# Substitutions in a minibinder against a Sordariomycetes AA1-like domain-containing protein

The binder covers a largely hydrophobic surface of the target, an AA1-like domain-containing protein from Sordariomycetes. Strands and neighbouring loops present aromatic and aliphatic side chains there, along with a few charged ones. All structures and effects here come from comparing computed models, and none is measured.

Target sequence: MKYMTFSFAAMSLAFGLATAVPTPQGGGSPTVTWGVTDFDLYSSASTGEASITFRTTAADNLDPNIYYLCSATVPAEADGGVPTMTRLPCDSPGLSFSFNPATEDSTTFPSLLIYTPSQLGVSVFRRDVLVLNNGTERWMGTSSFGISNIFDA

Starting binder, 87 residues: MSIEVVVSQPFEVPFGPGERIKTIVIFEIKLGDVSGILVLPVKPDRIEEARQRIREIAEEEARSLEELEALIETLRRARRELLGEFA

A model of the two together, with the target as the first chain:
């Protein structure tokens, strides 16, 4: 269905909503989803800089009420695009992140990786969450999302 | 209409004690206008084998849009078994 392509993730959530009985969230899956909030990403040829900032609950001992700040300012690509960012530190010991923009041939997806001492979380985004326009590339995705692709070391 | 599985950019990630390298692969599973994403650790020399296996599973289990959406969700929940097969 053509207009279902954009809402494919929403269709998956609808299957989850088929159960009418509330399921205890905290008792069953503390490592299932890391939270990300206040996510923003901006890059400009005119300043020569790209900046990324977000808060996350990612941790080996997850507490859904505790967020850690991750941020960085790095050189932008010459055309103002967001560069690949590899394993930059967050404000918490052992917490770091990488960001990968999509490649120019559009065969890849933008992604955020968050590293704890024992786990790696991966979020994959639609290709249109970053738009390079007139020397500036800016985050067009949601500022809050969950990371459920979490792998042990 | 057939299912297509596209391998997106693998990530080589040093991580954990001793900084062992993991290769994390993104598979886009497509049927017509509908697609879903499956993320797995896969050894570099087994990526094509994993792609074909994912396609075979998807073709056997999904015959429609609703079946494909359900299959992708099932694969996300069954990731641990797939991890063991290709990690």
């Amino acid at each position: 269905m053509k207009y279902m392509t954009f809402s494919f993730a929403a269709m998956s959530l609808a299957f989850g909503l088929a159960t009418a009985v509330p399921t205890p969230q905290g008792g069953g899956s503390p490592t299932v989803t890391w939270g990300v909030t206040d996510f923003d990403l901006y890059s400009s040829a005119s300043t020569g800089e790209a900046s990324i900032t977000f808060r996350t609950t990612a941790a080996d001992n997850l507490d859904p009420n505790i967020y850690y700040l991750c941020s960085a300012t790095v050189p932008a690509e010459a055309d103002g695009g967001v560069p690949t960012m590899t394993r930059l530190p967050c404000d918490s010991p052992g917490l770091s992140f990488s960001f990968n923009p999509a490649t120019e041939d559009s065969t890849t997806f933008p992604s955020l990786l968050i590293y704890t001492p024992s786990q790696l979380g991966v979020s994959v985004f639609r290709r249109d969450v970053l738009v390079l326009n007139n020397g500036t590339e800016r985050w067009m995705g949601t500022s809050s999302f969950g990371i459920s692709n979490i792998f042990d070391a | 209409m057939s299912i297509e599985v596209v391998v997106s950019q693998p990530f080589e990630v040093p991580f954990g004690p001793g900084e062992r390298i993991k290769t994390i692969v993104i598979f886009e599973i497509k049927l017509g206008d509908v697609s879903g994403i499956l993320v797995l650790p896969v050894k570099p020399d087994r990526i094509e084998e994993a792609r074909q296996r994912i396609r075979e599973i998807a073709e056997e289990e999904a015959r429609s849009l609703e079946e494909l959406e359900a299959l992708i969700e099932t694969l996300r929940r069954a990731r641990r078994e797939l991890l063991g097969e290709f990690a």

Each mutant is built on the current lead, initially the starting binder. Substitutions always refer to binder residues.

## 1. p.Asp33Gly and p.Glu73Arg

Binder loop residue Asp33 grazes target Lys2, while Glu73 in helix 2 has no stable contact. The model predicts improved binding, and both substitutions enter the lead.

Neither new residue engages the target, but the binder shifts, and its Ile37 gains backbone hydrogen bonds with target Pro24 and Gly26 and packing against Gln25. A more flexible loop or reduced negative charge may permit this.

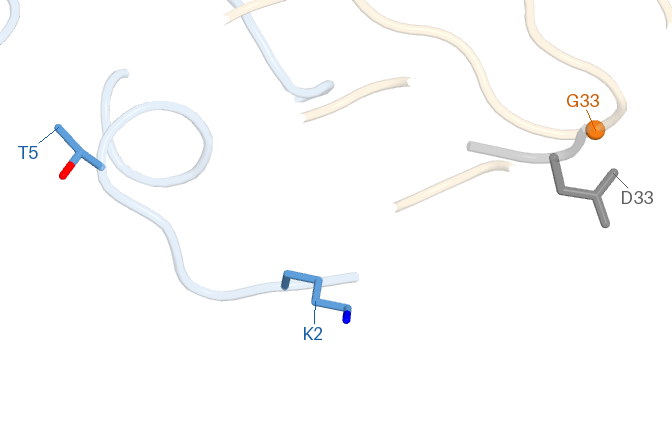
The p.Asp33Gly site, with the old side chain gray, the new residue orange, and target Lys2 and Thr5 blue. Dashes in these pictures mark polar contacts in a single prediction; the description keeps to bonds found in a majority of the models.

## 2. p.Val6Thr and p.Ile37Leu

Val6 in binder strand 1 has no lasting contact. Ile37 in strand 4 makes those backbone bonds and rests on target Gln25, Phe109 and Val124. The mutant is predicted to perform worse than the current lead and is dropped.

Leu37 keeps these contacts and adds target Thr23, so the contacts leave the decline unexplained. Isoleucine's stronger preference for strands could matter.

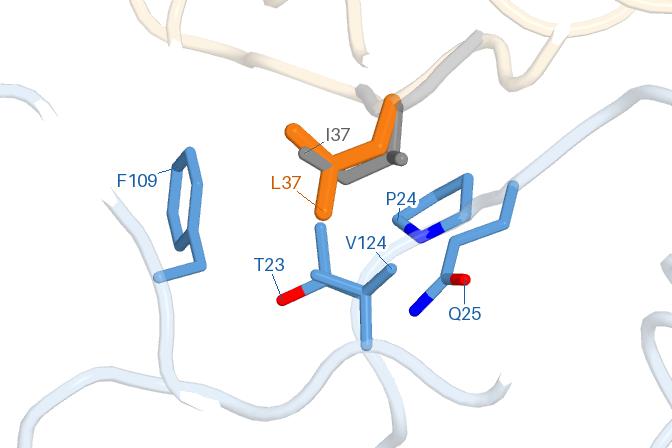
The p.Ile37Leu site with target Thr23, Pro24, Gln25, Phe109 and Val124.

## 3. p.Ser8Trp and p.Leu68Met

Binder loop residue Ser8 brushes target Thr108 and Phe109, and Leu68 in helix 2 has no stable partner. The mutant is expected to bind far worse than the current lead, which stays.

Trp8 lies against target Thr107 and Phe109, but the binder shifts, and its Glu28 loses both target Phe109 and a salt bridge to Arg127. The bulky indole may crowd this edge.

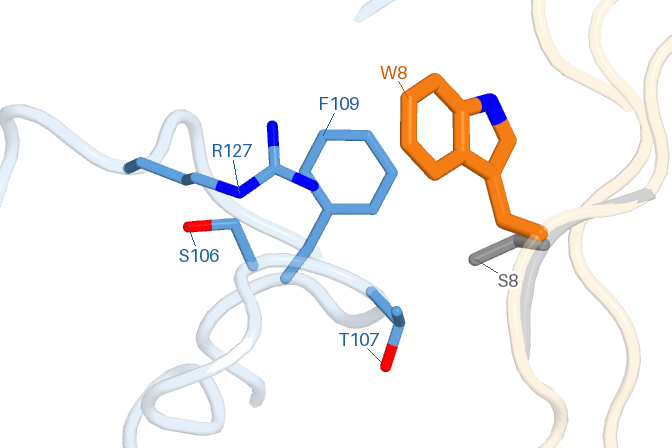
The p.Ser8Trp site with target Thr107, Phe109 and Arg127, the old binder overlaid on the new pose.

## 4. p.Lys22Phe and p.Arg79Phe

Lys22 in binder strand 3 hydrogen-bonds to the backbone of target Asp152 and touches Ala153. Arg79 in helix 2 meets target Gly27 and Pro30. Modelled binding is essentially unaltered, and the lead stays.

Phe22 keeps target Ala153, while Phe79 only skims Phe151. The shifted binder loses its Ile37 backbone bonds but gains packing on target Phe109, Leu113 and Tyr115, perhaps an even trade.

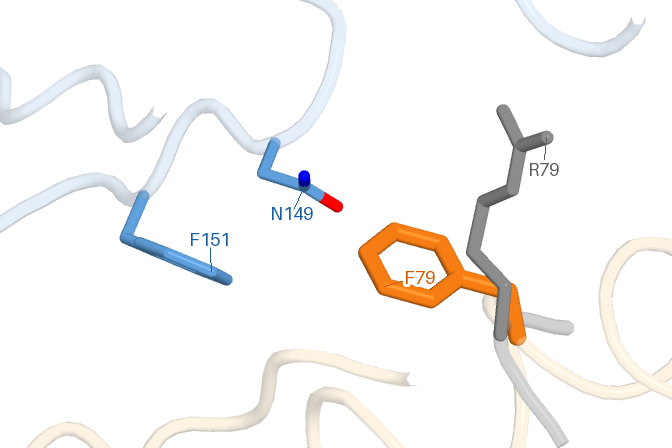
The p.Arg79Phe site with target Asn149 and Phe151, the old binder overlaid on the new pose.

## 5. p.Val39Gly and p.Ile72Val

Val39 in binder strand 4 sits against target Val122, Asn149 and Phe151 and pairs with the Gly26 backbone. Ile72 in helix 2 grazes target Pro24. Predicted performance is far below the current lead's, and the mutant is discarded.

The model cannot place this binder reliably. Glycine probably empties a hydrophobic contact and loosens the strand, although its effect is not isolated.

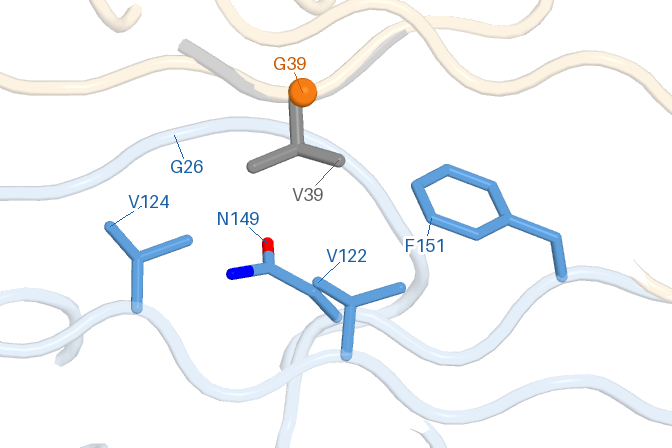
The p.Val39Gly mutant overlaid on the earlier pose, with target Val122, Asn149 and Phe151.

## 6. p.Glu28Trp and p.Gly36Asp

Glu28 in binder strand 3 lies against target Phe109 and forms a salt bridge with Arg127. Gly36 in strand 4 brushes target Thr23 and Pro24. This binder is predicted to stick far worse than the current lead and is dropped.

It docks differently, with Trp28 on target Leu120, Phe151 and Asp152, and Asp36 unengaged. Either added bulk or a relocated charge could disfavor the earlier arrangement.

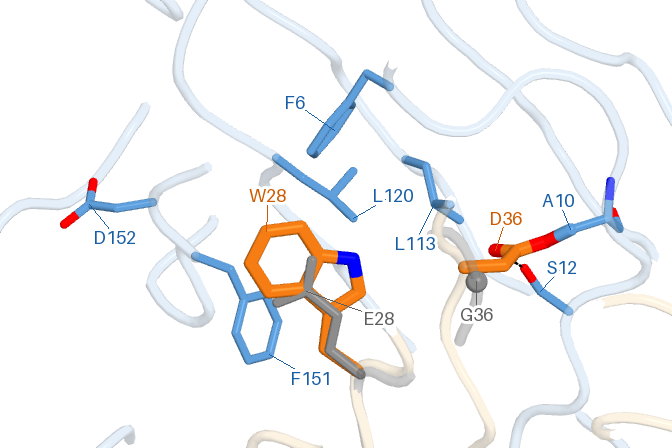
The p.Glu28Trp and p.Gly36Asp sites with target Leu120, Phe151 and Asp152, the old binder overlaid on the new pose.

## 7. p.Ser8Arg and p.Phe15Ala

Ser8 lightly touches target Thr108 and Phe109, while binder loop residue Phe15 nestles among target Ser118, Gln119, Leu120, Asp152 and Ala153. The model indicates impaired binding, so the lead stands.

In a different pose, Arg8 meets target Phe109 but approaches the like-charged Arg127, and Ala15 merely grazes target Arg87. Repulsion and lost aromatic packing are both plausible causes.

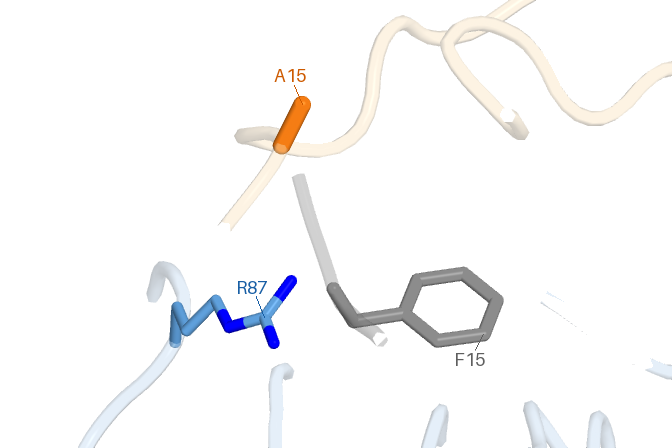
The p.Phe15Ala site with target Arg87, the old binder overlaid on the new pose.

## 8. p.Glu28Met and p.Val39Met

Binder Glu28 contacts target Phe109 and Arg127, and binder Val39 packs against target Val122, Asn149 and Phe151. The mutant's computed performance is far worse than the current lead's, and it is set aside.

No reliable pose emerges. Long, flexible methionine may replace neither a carboxylate nor a compact branched side chain well.

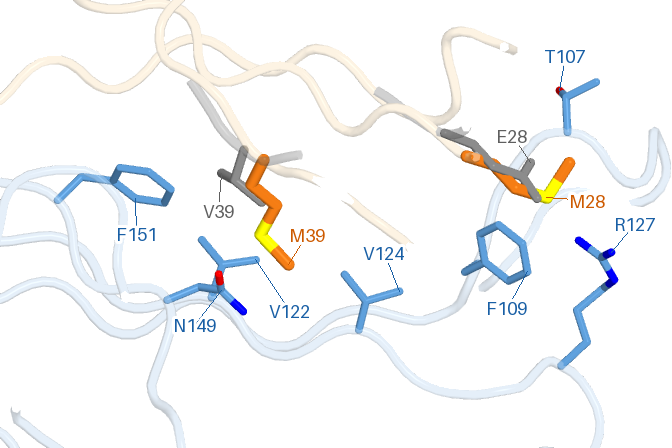
The p.Val39Met and p.Glu28Met sites with target Phe109, Val122, Arg127 and Phe151.

## 9. p.Phe11Leu and p.Lys22Leu

Phe11 in binder strand 2 rests on target Asn100, and Lys22 contacts target Asp152 and Ala153. This binder is expected to stick better than the current lead and replaces it.

Leu11 skims target Asn100, Ser111 and Leu113, and Leu22 skims target Leu120 and Phe151. The binder shifts, bringing its Ile26 onto target Phe109, so the leucines may help by letting the sheet settle.

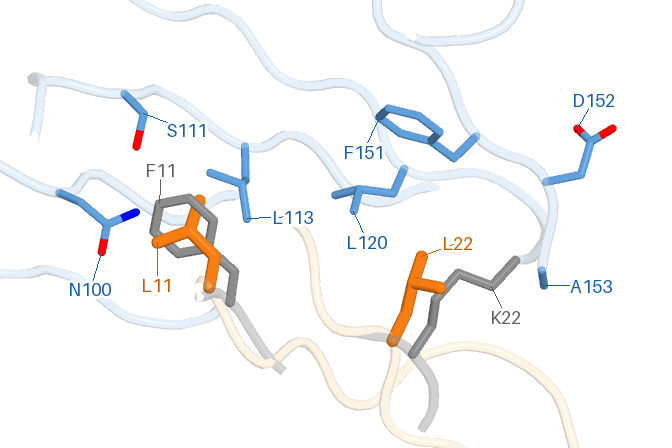
The p.Phe11Leu and p.Lys22Leu sites with target Asn100, Leu113, Leu120 and Phe151.

## 10. p.Glu28Tyr and p.Leu75Asn

Binder Glu28 now touches target Phe109 without the salt bridge, and Leu75 in helix 2 has no stable contact. Modelled binding is severely impaired, and the lead stays.

The binder docks differently, with Tyr28 on target Leu120 and Phe151, as Trp28 was. Asn75 remains unengaged but might destabilize its helix.

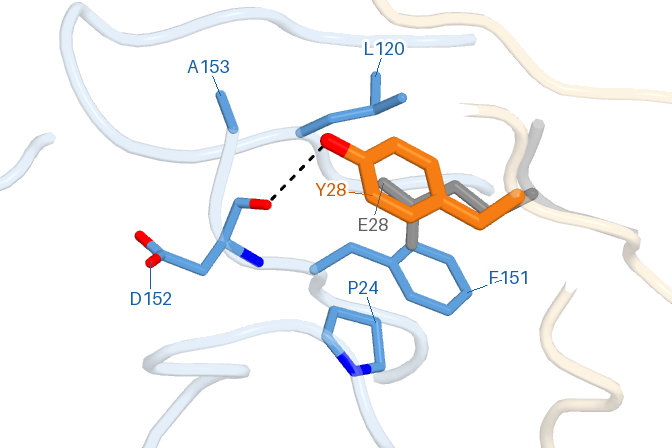
The p.Glu28Tyr site with target Leu120 and Phe151, the old binder overlaid on the new pose.

## 11. p.Leu11Phe and p.Leu83Arg

Binder Leu11 grazes target Asn100, Ser111 and Leu113, while Leu83 in helix 2 lies on target Phe151. The mutant is predicted to perform worse than the current lead and is not kept.

In a shifted pose, Phe11 meets target Leu113 and Arg83 finds no steady partner. The restored ring may fit less well, or the new charge may be unwelcome.

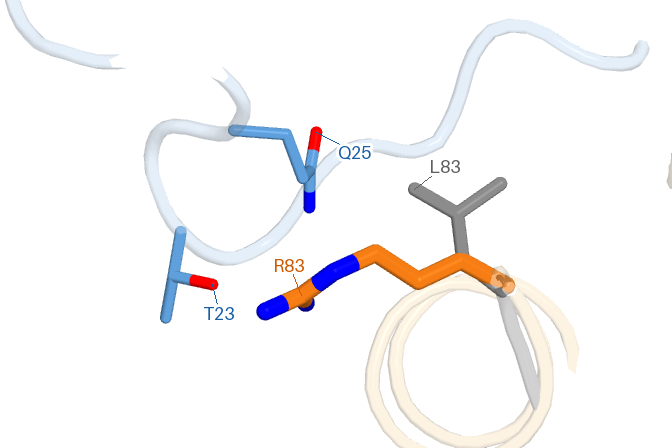
The p.Leu83Arg site with target Thr23 and Gln25, the old binder overlaid on the new pose.

## 12. p.Leu11Val and p.Phe15Tyr

Binder Leu11 has the same light contacts, and Phe15 occupies the patch around target Leu120. Predicted binding is weaker than that of the current lead, which stays.

Val11 only brushes target Asn100. Tyr15 hydrogen-bonds to the backbone of target Thr116, Gln119 and Leu120 as the binder shifts. These bonds may not repay the cost of stripping water from the hydroxyl, or valine may be too short.

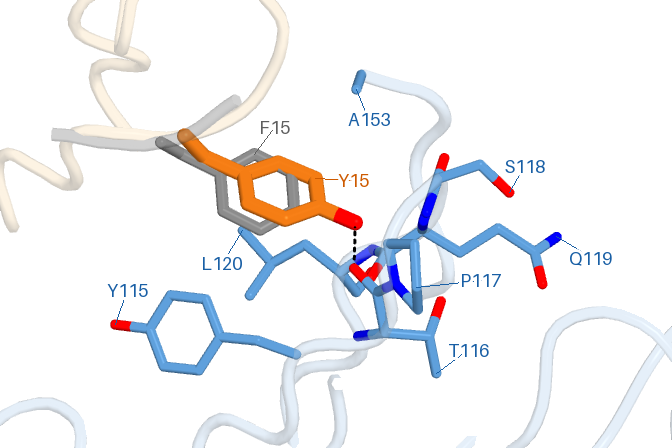
The p.Phe15Tyr site with target Thr116, Gln119 and Leu120, the old binder overlaid on the new pose.

## 13. p.Val7Gln and p.Gln9Tyr

In one binder loop, Val7 has no lasting contact and Gln9 rests on target Thr108. The model predicts greatly impaired binding, and neither substitution is kept.

Both new residues hydrogen-bond to the backbone of target Phe109, and Tyr9 also bonds to target Ser111. These contacts belong to a different pose, which presumably fits less well overall.

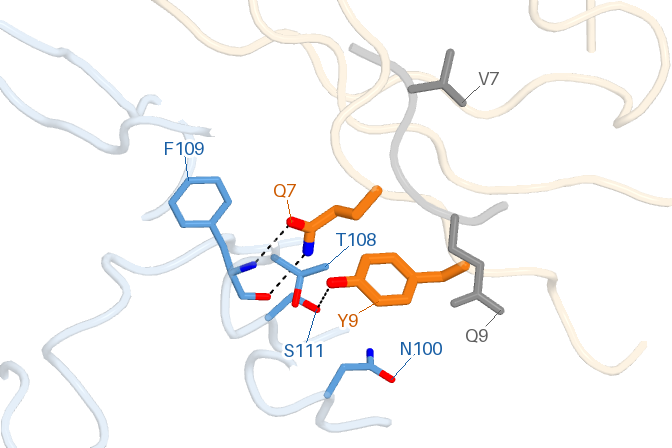
The p.Gln9Tyr and p.Val7Gln sites with target Phe109 and Ser111, the old binder overlaid on the new pose.

## 14. p.Ser8Pro and p.Leu83Phe

Binder Ser8 now lies against target Phe109, and Leu83 against target Phe151. The mutant is computed to outperform the current lead, and both substitutions carry forward.

Pro8 keeps its partner, while Phe83 has no stable contact. The binder shifts, letting its Arg79 hydrogen-bond to the backbone of target Ile150 and its Arg80 form a salt bridge with target Asp152. Proline may stiffen the loop, and Phe83 may reposition the helix.

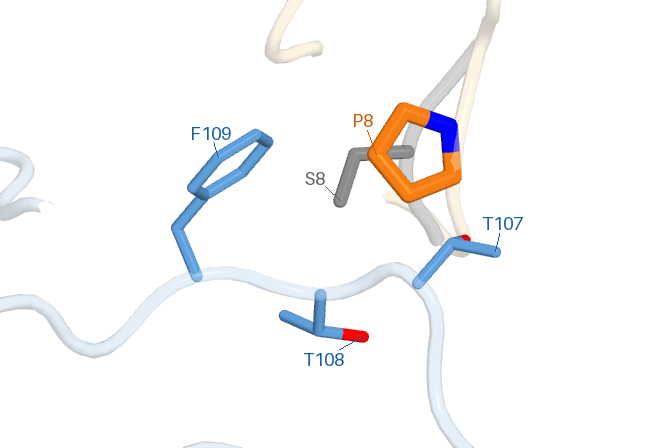
The p.Ser8Pro site with target Thr107, Thr108 and Phe109, the old binder overlaid on the new pose.

## 15. p.Gln9Asn and p.Leu65Glu

Binder Gln9 skims target Thr107 and Thr108, and Leu65 in helix 2 is unengaged. This binder is expected to stick about as well as the current lead, which is retained.

Asn9 grazes target Thr107, and Glu65 gains no partner. Binder Arg79 moves its hydrogen bond from target Ile150 to Asn149, probably a neutral exchange.

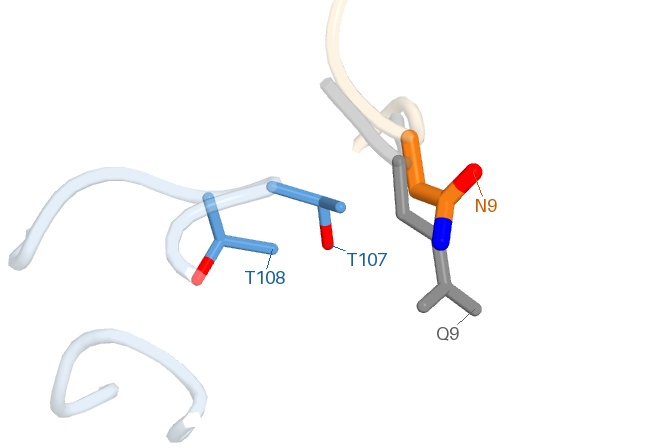
The p.Gln9Asn site with target Thr107 and Thr108.

## 16. p.Pro17Ile and p.Glu28Lys

Binder loop residue Pro17 brushes target Ala153, and Glu28 rests on target Phe109. Computed binding is sharply impaired, so the lead stands.

The binder docks differently, with neither new residue in steady contact. Lysine could be repelled by target Arg127, and losing proline could loosen the loop.

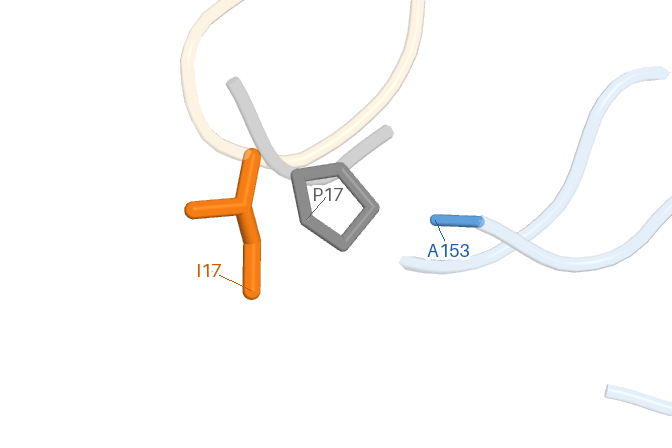
The p.Pro17Ile site with target Ala153.

## 17. p.Glu61Ile and p.Glu81Arg

Glu61 in binder helix 1 grazes target Phe8, and Glu81 in helix 2 lies on target Pro24. The mutant is predicted to perform worse than the current lead and is dropped.

Neither replacement holds a contact. Binder Glu28 regains its salt bridge, but binder Ile24 leaves target Leu120 and binder Arg79 leaves target Ile150 and Phe151. These losses probably outweigh the gain.

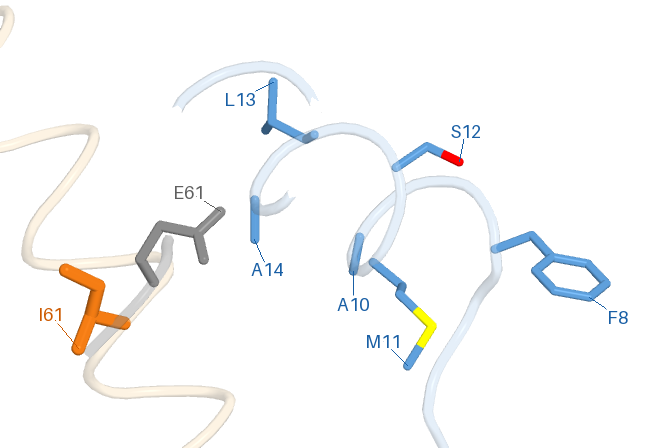
The p.Glu61Ile site with target Phe8, Ala10 and Met11.

## The resulting design and the target's preferences

Mutant 14 is the overall best, carrying p.Ser8Pro, p.Phe11Leu, p.Lys22Leu, p.Asp33Gly, p.Glu73Arg and p.Leu83Phe. Its interface is modelled with confidence, and its predicted binding is far better than the starting binder's.

Final sequence: MSIEVVVPQPLEVPFGPGERILTIVIFEIKLGGVSGILVLPVKPDRIEEARQRIREIAEEEARSLEELEALIRTLRRARRELFGEFA

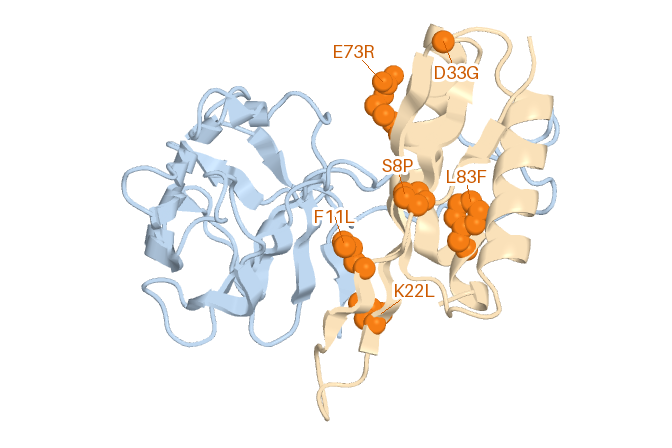
The final complex, with the target pale blue, the binder pale orange and side chains that differ from the start as orange spheres.

The predictions favor a hydrophobic binder sheet: Val13 on target Leu113, Tyr115 and Leu120; Ile26 and Ile37 on target Phe109 and Val124; and Ile24, a compact Val39 and Pro41 around target Phe151. Binder Phe15 adds a nonpolar ring beside target Leu120. Around this core, binder Glu19, Arg79 and Arg80 make polar links to target Arg87, Ile150 and Asp152 respectively, while the helices cover target Phe8 and Pro24.

Because substitutions come in pairs, preferences at single positions are inferences. The models favor proline at binder position 8, leucine at 11 and especially glutamate at 28, where every mutant with a replacement fares far worse, even when the lead lacks the salt bridge. They argue against tryptophan or arginine at 8, glycine or methionine at 39, and new hydrogen bonds gained at the expense of the overall fit.